# Lecture notes: designing a minibinder against a DUF1934 domain

The target is a DUF1934 domain-containing protein from Evtepia sp., and the binder is a minibinder of 83 residues. No laboratory measurement stands behind these notes: the structures and the outcomes alike are computed predictions.

Target sequence: MEKPVIISIKSTQNMDGQEDTIELVTQGVLRHSEEEGFALVYPESELTGLEGTLTTFRIAPDRITLLREGTINSEMIFEEGQKHFSLYETPFGGLMLGVNTHRAKARIGEGGGSLSIRYALEADSQLIGENAFEIQVTEPTLDQRAPLDQAL

Starting binder sequence: MLRVRPFPEIKVDDDYRLYVFRLDGEEFIAFVPLDDDDDVLEFDADDLKLKDAYVDENGRLVKHYELKDDDGKDVDLEVVPLI

Predicted starting complex, target first:
Amino acid sequence: MEKPVIISIKSTQNMDGQEDTIELVTQGVLRHSEEEGFALVYPESELTGLEGTLTTFRIAPDRITLLREGTINSEMIFEEGQKHFSLYETPFGGLMLGVNTHRAKARIGEGGGSLSIRYALEADSQLIGENAFEIQVTEPTLDQRAPLDQAL
Amino acid sequence: MLRVRPFPEIKVDDDYRLYVFRLDGEEFIAFVPLDDDDDVLEFDADDLKLKDAYVDENGRLVKHYELKDDDGKDVDLEVVPLI
């Protein structure tokens, strides 16, 4: 199964005592297969700082994987109780990151659903940031701005 | 998931939540006030003016954009790619 969806991504970043929040609403694709489970796919924008990058969330029973491919290449594994390492590759260099997951929950079906992820990033065993995602996946409507109108 | 980080020296950013919308081949930005008595500020992404760019210590290309609302108020955005 593969179909168009609307993806709302609320992102909160807490660094150096400063909390920033942004919400991206974009068109994307929901995939489902018995072998791979659910996946959410969308192209990043210039306004997310990841232009030229395709983002995939793979949803499995015990983990969520964030894959970025293109201008930025990385793979982050979100699994509660397990520390994972990710190589974050840019055209200007790479960085090995530790990913400590505090929360990774998904309620996704063929009609959409939600993801909730909270994690800390480390470099050389030092905390460099704490991030959170709240993601909603809905079917497209005739009025593509309806989710925005409800948020406003 | 990740995000545009609003530029911290923009006063509107302290009291606003930032939305980026990419629908039907259009992209626009809304600053939605935390206080529901204030107006939403809405801009087309095509109205962004790149003011500056640099590569940070982690190899990320950081870009500064400027917008103006209909009242001539300046809003600056700093777009920082997530690690």

The site poses a mixed chemical problem. One target strand, running from Ile22 to Gln27, offers its backbone for pairing, and its side chains alternate between greasy and polar or charged. Around it lie greasy residues (Leu47, Phe92, Leu95, Leu148), acids (Asp16, Asp20, Glu23, Glu46) and a base, Arg145. A binder must cover the greasy surface without burying the charges unanswered.

In the starting model, binder strand 2 lay along that target strand. Val20 and Arg22 of the binder made backbone-to-backbone hydrogen bonds with the target's Glu23, Val25 and Gln27. Binder strand 3 and the chain's end reached towards Leu47, Tyr88 and Leu97. Each design below changed the best one so far, called the template.

1. The first design carried F21Y + N58Y. It came out ahead in the prediction and became the new template. Position 21 is in the middle of binder strand 2, where Phe21 had lain against the target's Val25 and Leu148. Tyr21 kept both neighbours, added Arg145, and made a side-chain hydrogen bond to that residue's backbone. Position 58 is in a loop, where Asn58 had made little contact with Leu95. Tyr58 covered Met15, Leu95 and Ile128 and hydrogen-bonded to Asp16. A plausible reason is that a larger, less polar side chain suits the greasy patch facing position 58, but the two mutations came together and their shares are unknown.

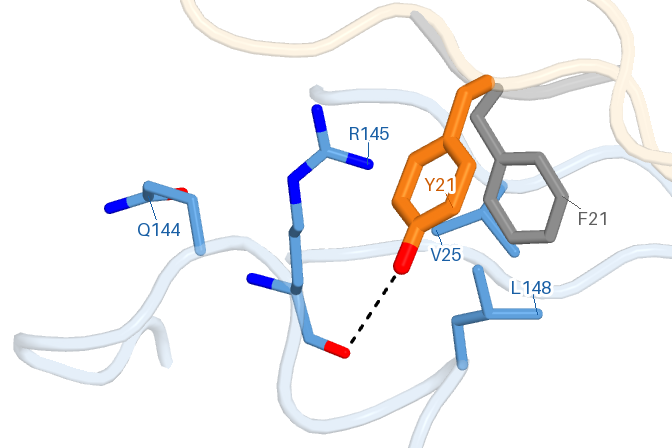
Close-up of F21Y, with the old side chain in gray, the new one in orange and the target's Val25, Gln144, Arg145 and Leu148 in blue. Only one of the repeated predictions is pictured each time, with dashes for its possible hydrogen bonds; only those that persist from model to model count as bonds in the text.

2. The next design carried Y19I, also on binder strand 2. It came out ahead in the prediction, and Ile19 was carried forward. Tyr19 had rested against the target's Glu23, Leu148 and Ala151, and Ile19 touched the same three residues. The list of neighbours therefore does not explain the gain. One inference is that a compact aliphatic side chain suits Leu148 and Ala151 better than a bulky ring with a polar hydroxyl.

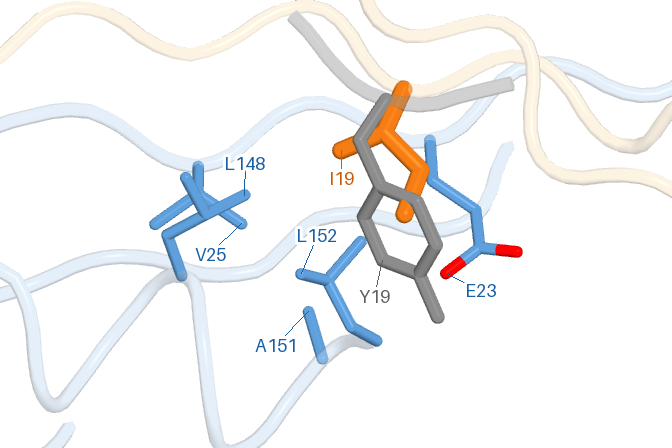
Close-up of Y19I, with the target's Glu23, Val25, Leu148, Ala151 and Leu152 drawn.

3. Y58F returned to the loop position and removed only the tyrosine hydroxyl. The design came out level with the template in the prediction, so Tyr58 stayed. In the template, Tyr58 lay against the target's Met15, Leu95 and Ile128, and its earlier hydrogen bond to Asp16 was no longer present. Phe58 kept Met15 and Ile128 and touched Asp16 in place of Leu95. The hydroxyl probably contributed little here, since the ring could cover much the same surface without it.

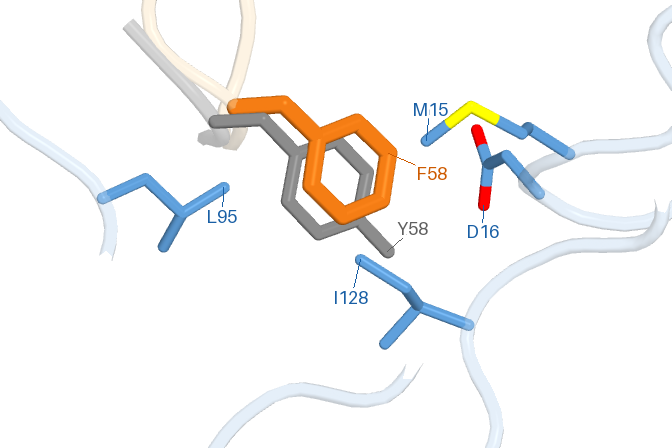
Close-up of Y58F, with the target's Met15, Asp16, Leu95 and Ile128 drawn.

4. This design combined L2W + D24Q + E27F. It fell far behind in the prediction, and the template was kept. Leu2, on binder strand 1, had covered the target's Ile22. Asp24, in the loop after strand 2, had hydrogen-bonded to Gln27 and Gln144. Glu27, on strand 3, had hydrogen-bonded to Ser45 and lain against Leu47. With all three replaced, the model gave no reliable placement of the binder, so there are no new contacts to interpret. Nor can the loss be assigned to any one of the three.

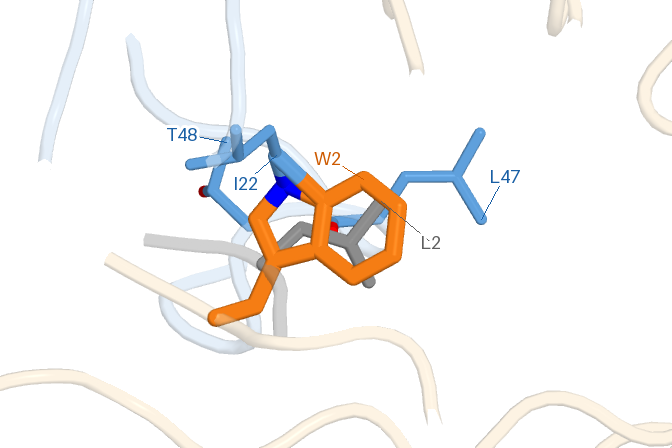
Close-up of L2W, with the target's Ile22, Leu47 and Thr48 drawn.

5. L18I + L61M exchanged greasy side chains for others of similar size. The design came out level in the prediction, and neither mutation was kept. Position 18, at the start of binder strand 2, held its backbone pairing with the target's Glu23 in both versions. Position 61, on strand 6, stayed against Phe92. The likely reason is simple: greasy character was preserved at both places.

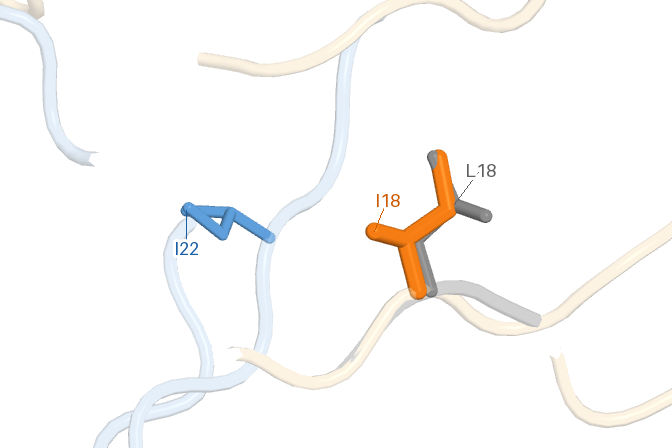
Close-up of L18I, with the target's Ile22 drawn.

6. R17N changed a charged residue on binder strand 2. It came out behind in the prediction, so Arg17 stayed. Arg17 had formed a salt bridge with the target's Glu23 and a side-chain hydrogen bond to the backbone of Ala151. Asn17 made no lasting contact with the target. The inference is that asparagine, shorter and uncharged, could not answer the negative charge of Glu23.

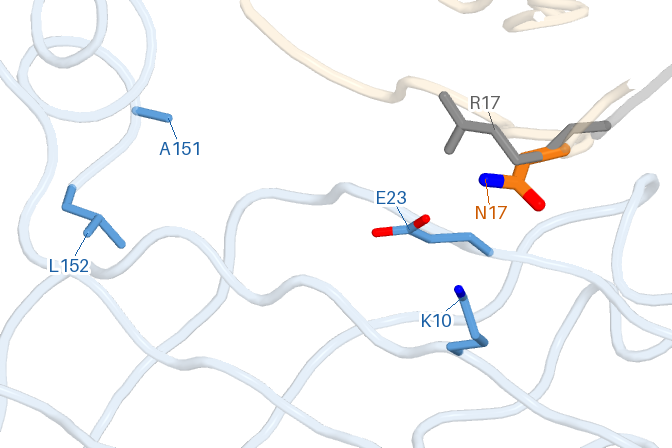
Close-up of R17N, with the target's Lys10, Glu23, Ala151 and Leu152 drawn.

7. L23V shortened a greasy side chain at the end of binder strand 2. In the prediction it was a tie, and Leu23 remained. Leu23 had lain against the target's Gln27, while Val23 touched Ile6, Val25, Thr26 and Gln27. The wider contact brought no predicted gain. Elsewhere, Glu26 of the binder picked up a salt bridge with Arg145, but Ile83 lost a backbone hydrogen bond to Asn131, and such shifts may have offset one another.

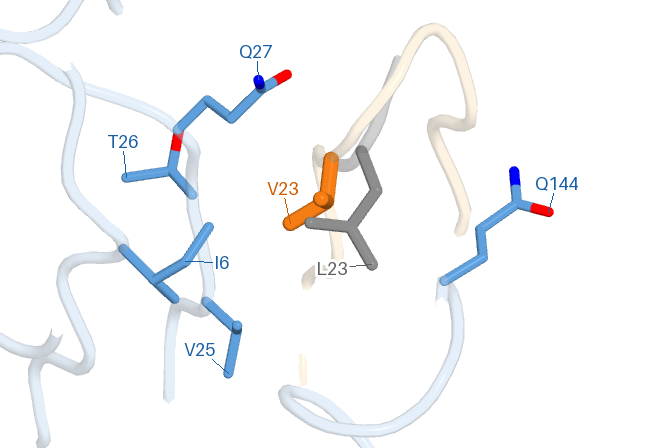
Close-up of L23V, with the target's Ile6, Val25, Thr26, Gln27 and Gln144 drawn.

8. I19V trimmed the residue introduced at position 19. The design came out level with the template in the prediction, and Ile19 was retained. Ile19 had touched the target's Glu23, Leu148 and Ala151, whereas Val19 kept only Glu23. Valine is still aliphatic, which may be why the smaller side chain cost nothing noticeable.

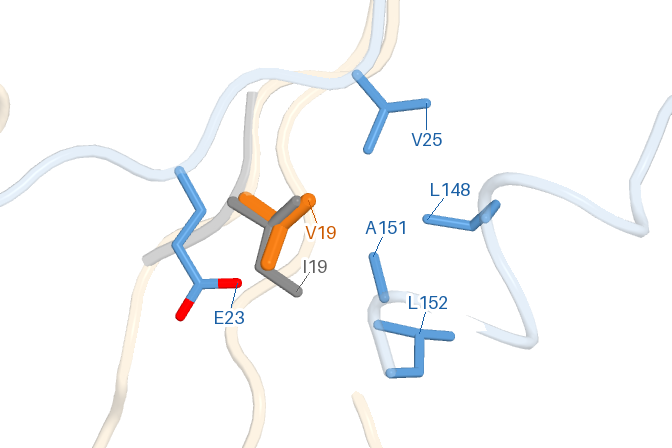
Close-up of I19V, with the target's Glu23, Val25, Leu148, Ala151 and Leu152 drawn.

9. Y58L + V79N paired a loop change with one on binder strand 7. Together they came out level in the prediction, and the template did not change. Leu58 still covered the target's Leu95 and Ile128 but gave up Met15. Val79 had sat near Glu46 and Leu47 with only slight contact, and Asn79 made side-chain hydrogen bonds to the backbone of both. Position 58 apparently accepts a greasy side chain without a ring, though a small cost there could be hidden by a small benefit at 79.

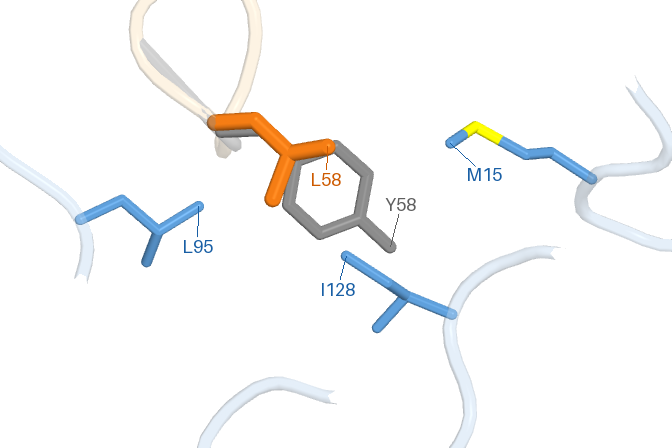
Close-up of Y58L, with the target's Met15, Leu95 and Ile128 drawn.

10. I19L tried a third aliphatic residue at position 19. Once more the prediction put the design level, and Ile19 stayed. Leu19 kept the target's Glu23 and Ala151 and exchanged Leu148 for Val25. Nearby, Asp24 of the binder lost its hydrogen bonds to Gln27. The even result suggests that aliphatic character matters more here than exact shape.

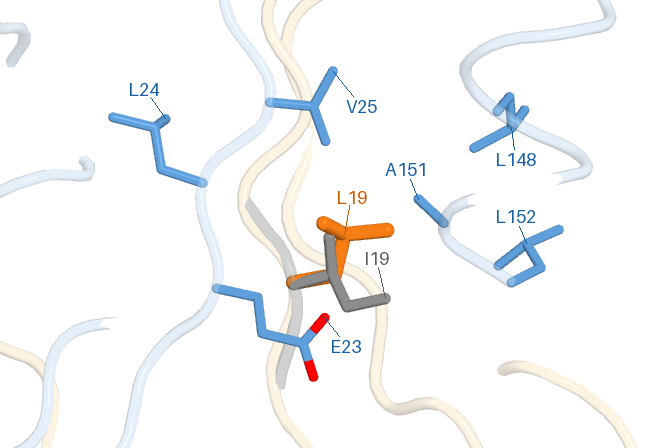
Close-up of I19L, with the target's Glu23, Leu24, Val25, Leu148, Ala151 and Leu152 drawn.

11. L61W placed a large aromatic residue on binder strand 6. It came out level in the prediction and was not carried forward. Both Leu61 and Trp61 lay against the target's Phe92. Elsewhere, the neighbouring Gly59 lost its backbone hydrogen bond to Thr90, while Leu82 gained one to Arg68. The extra aromatic surface seems to have found no further partner.

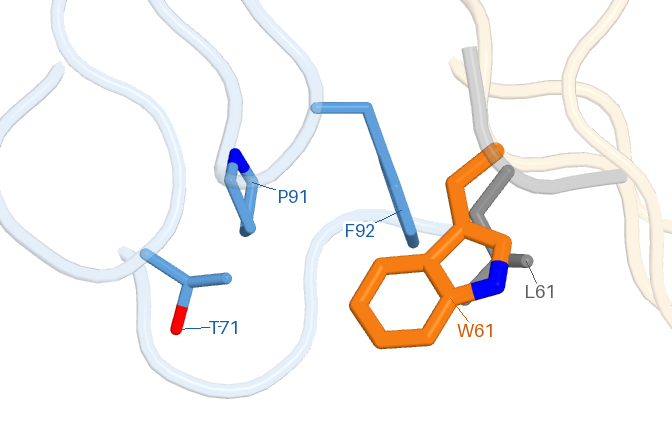
Close-up of L61W, with the target's Thr71, Pro91 and Phe92 drawn.

12. E27R reversed the charge at position 27 on binder strand 3. The design fell far behind in the prediction, and Glu27 was kept. Glu27 had hydrogen-bonded to the target's Ser45 and lain against Leu47. Arg27 lost both and came only lightly near Glu46, despite the opposite charges. The inference is that the long, positive side chain could not replace the polar contact with Ser45. This mutation was made alone, so the large drop belongs to it.

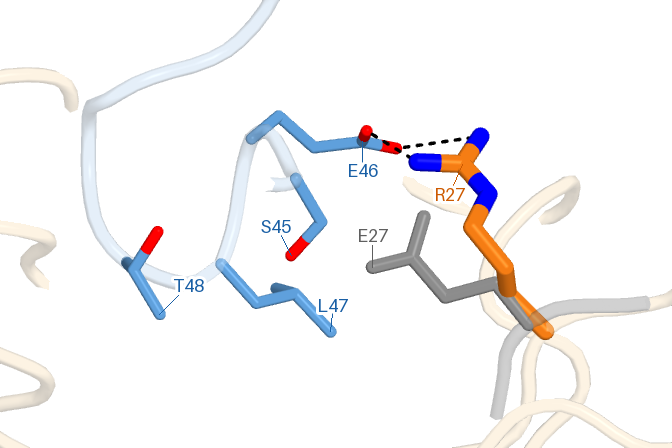
Close-up of E27R, with the target's Ser45, Glu46, Leu47 and Thr48 drawn.

13. R3K + E42D + L82W changed three separate places. The design came out far behind in the prediction, and none of the three was kept. On binder strand 1, Arg3 had a salt bridge with the target's Asp20, and Lys3 hardly reached it. On strand 4, Glu42 had a salt bridge with Arg145, and the shorter Asp42 had no lasting contact. Near the chain's end, Leu82 had touched Gln13, while Trp82 spread over Ile9, Ser11, Leu24, Thr48, Leu50 and Phe133. More contact at one residue plainly did not mean a better design, and the contacts do not show which mutation did the harm.

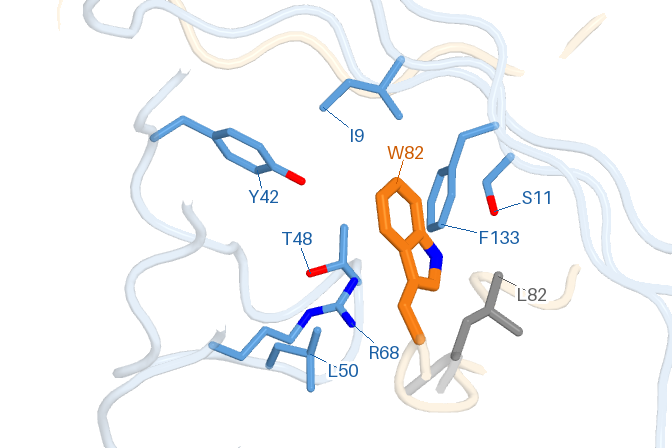
Close-up of L82W, with the target's Ile9, Ser11, Tyr42, Thr48, Leu50, Arg68 and Phe133 drawn.

14. L82Q put a polar side chain at the same loop position. It came out level in the prediction, so Leu82 remained. Gln82 hydrogen-bonded to the target's Ser11, touched Gln13 and Phe133, and made a backbone hydrogen bond to Arg68. Glutamine can bond with polar neighbours, which may have made up for the lost greasy surface.

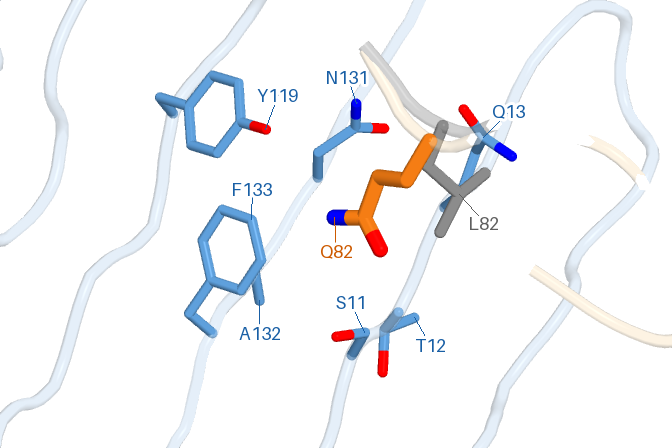
Close-up of L82Q, with the target's Ser11, Thr12, Gln13, Tyr119, Asn131, Ala132 and Phe133 drawn.

15. D74V + L82Q + I83L joined that glutamine to two other mutations. The design came out ahead in the prediction and became the new template. Position 74, on binder strand 7, had no lasting contact with the target before or after. Gln82 hydrogen-bonded to Ser11 and Arg68, with its backbone bonded to Tyr88. At the last residue, Ile83 had touched Tyr88 and Leu121, and Leu83 kept both and added Met15. Its backbone hydrogen bonds moved from Tyr119 and Asn131 to Gln13 and Arg68. Since L82Q alone had been level, the gain probably needed D74V, I83L or the combination, but no design separates these.

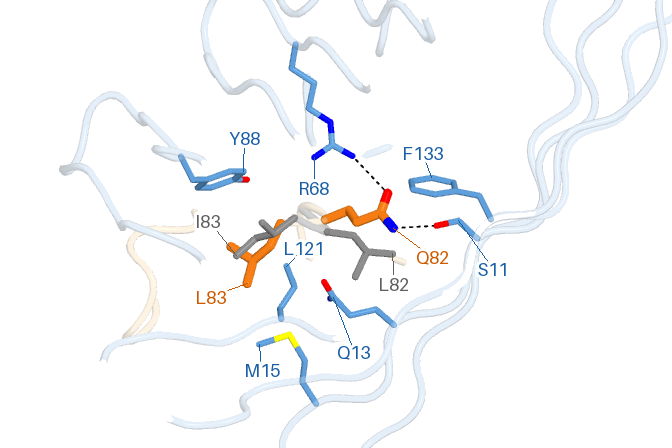
Close-up of I83L and L82Q, with the target's Ser11, Gln13, Met15, Arg68, Tyr88, Leu121 and Phe133 drawn.

16. V20I enlarged a greasy residue in binder strand 2. The prediction showed no real difference, and Val20 stayed. Both versions kept the backbone pairing with the target's Glu23 and Val25 and lay against Leu24 and Leu47. Ile20 also touched Ile22. Valine probably covers enough of this greasy surface already.

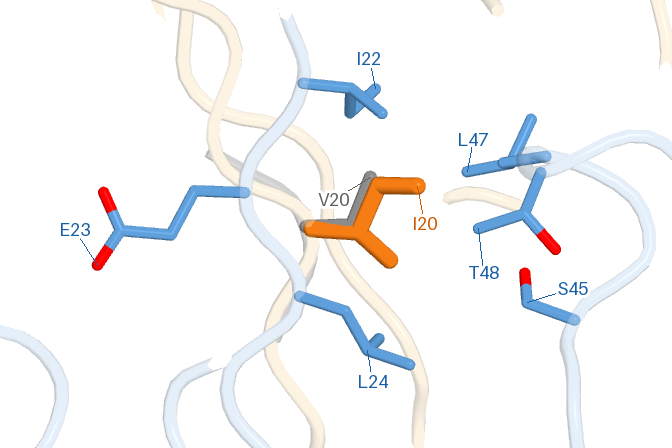
Close-up of V20I, with the target's Ile22, Glu23, Leu24, Ser45, Leu47 and Thr48 drawn.

17. V20I + L23D + I29V tested that isoleucine alongside two more mutations. Again the design came out level in the prediction, and the template was unchanged. Ile20 behaved as before. Leu23 had covered the target's Gln27, while Asp23 came only lightly near Gln144. On binder strand 3, Ile29 and Val29 both brushed Leu47. The side chain at 23 may matter little because its surroundings are partly polar, though the other changes could mask a small effect.

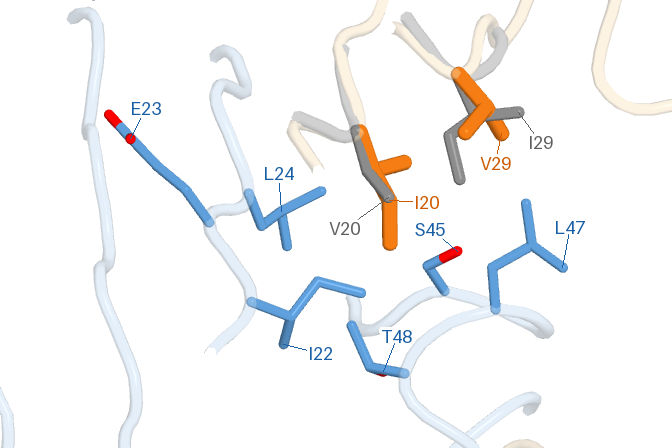
Close-up of V20I and I29V, with the target's Ile22, Glu23, Leu24, Ser45, Leu47 and Thr48 drawn.

18. P8S + V79I paired a loop residue with one on binder strand 7. The design fell far behind in the prediction, and both mutations were dropped. Neither Pro8 nor Ser8 had lasting contact with the target. Ile79 lay against Leu47, where Val79 had made only slight contact. Met1 lost its contacts with Ser11 and Ile22, and Arg17 no longer lay against Glu23. These changes do not account for so large a drop, and the two mutations cannot be separated.

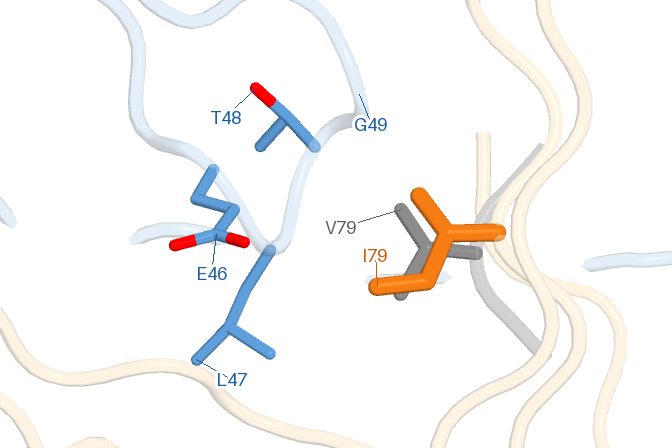
Close-up of V79I, with the target's Glu46, Leu47, Thr48 and Gly49 drawn.

The best design overall was therefore the one from paragraph 15. It carries F21Y + N58Y + Y19I + D74V + L82Q + I83L, and it came out far ahead of the starting design in the prediction.

Final binder sequence: MLRVRPFPEIKVDDDYRLIVYRLDGEEFIAFVPLDDDDDVLEFDADDLKLKDAYVDEYGRLVKHYELKDDDGKVVDLEVVPQL

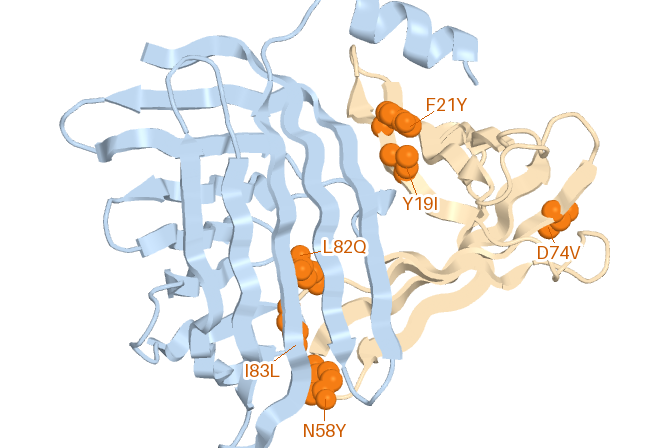
The whole final complex, with the target in pale blue, the binder in pale orange and the side chains that differ from the start as orange spheres.

What does this target want from a binder? The predictions favor a strand laid along Glu23 to Gln27, with Val20 and Arg22 pairing through their backbones. Beside it, position 17 wants a positive charge to answer the target's Glu23, and asparagine there came out behind. Position 19 wants an aliphatic side chain: isoleucine improved on tyrosine, while valine and leucine did equally well. Position 27 should keep its glutamate near Ser45 and Leu47, because arginine alone was very costly.

Other positions are more forgiving. Position 58 accepts tyrosine, phenylalanine or probably leucine against Met15, Leu95 and Ile128. Position 61 needs only something greasy against Phe92, and position 20 takes valine or isoleucine. Position 23 tolerated valine and, in company, even aspartate. At the chain's end, Gln82 with Leu83 belonged to a successful set, although D74V came with them.

Some cautions carry doubt. Tyr21 arrived together with Tyr58, so its own value is unproven. The designs with R3K + E42D + L82W and with P8S + V79I fell far behind for reasons that cannot be assigned to one residue. The safest course the predictions favor is to keep Arg17 and Glu27, keep greasy residues on greasy patches, and not to take added contact as proof of a better binder.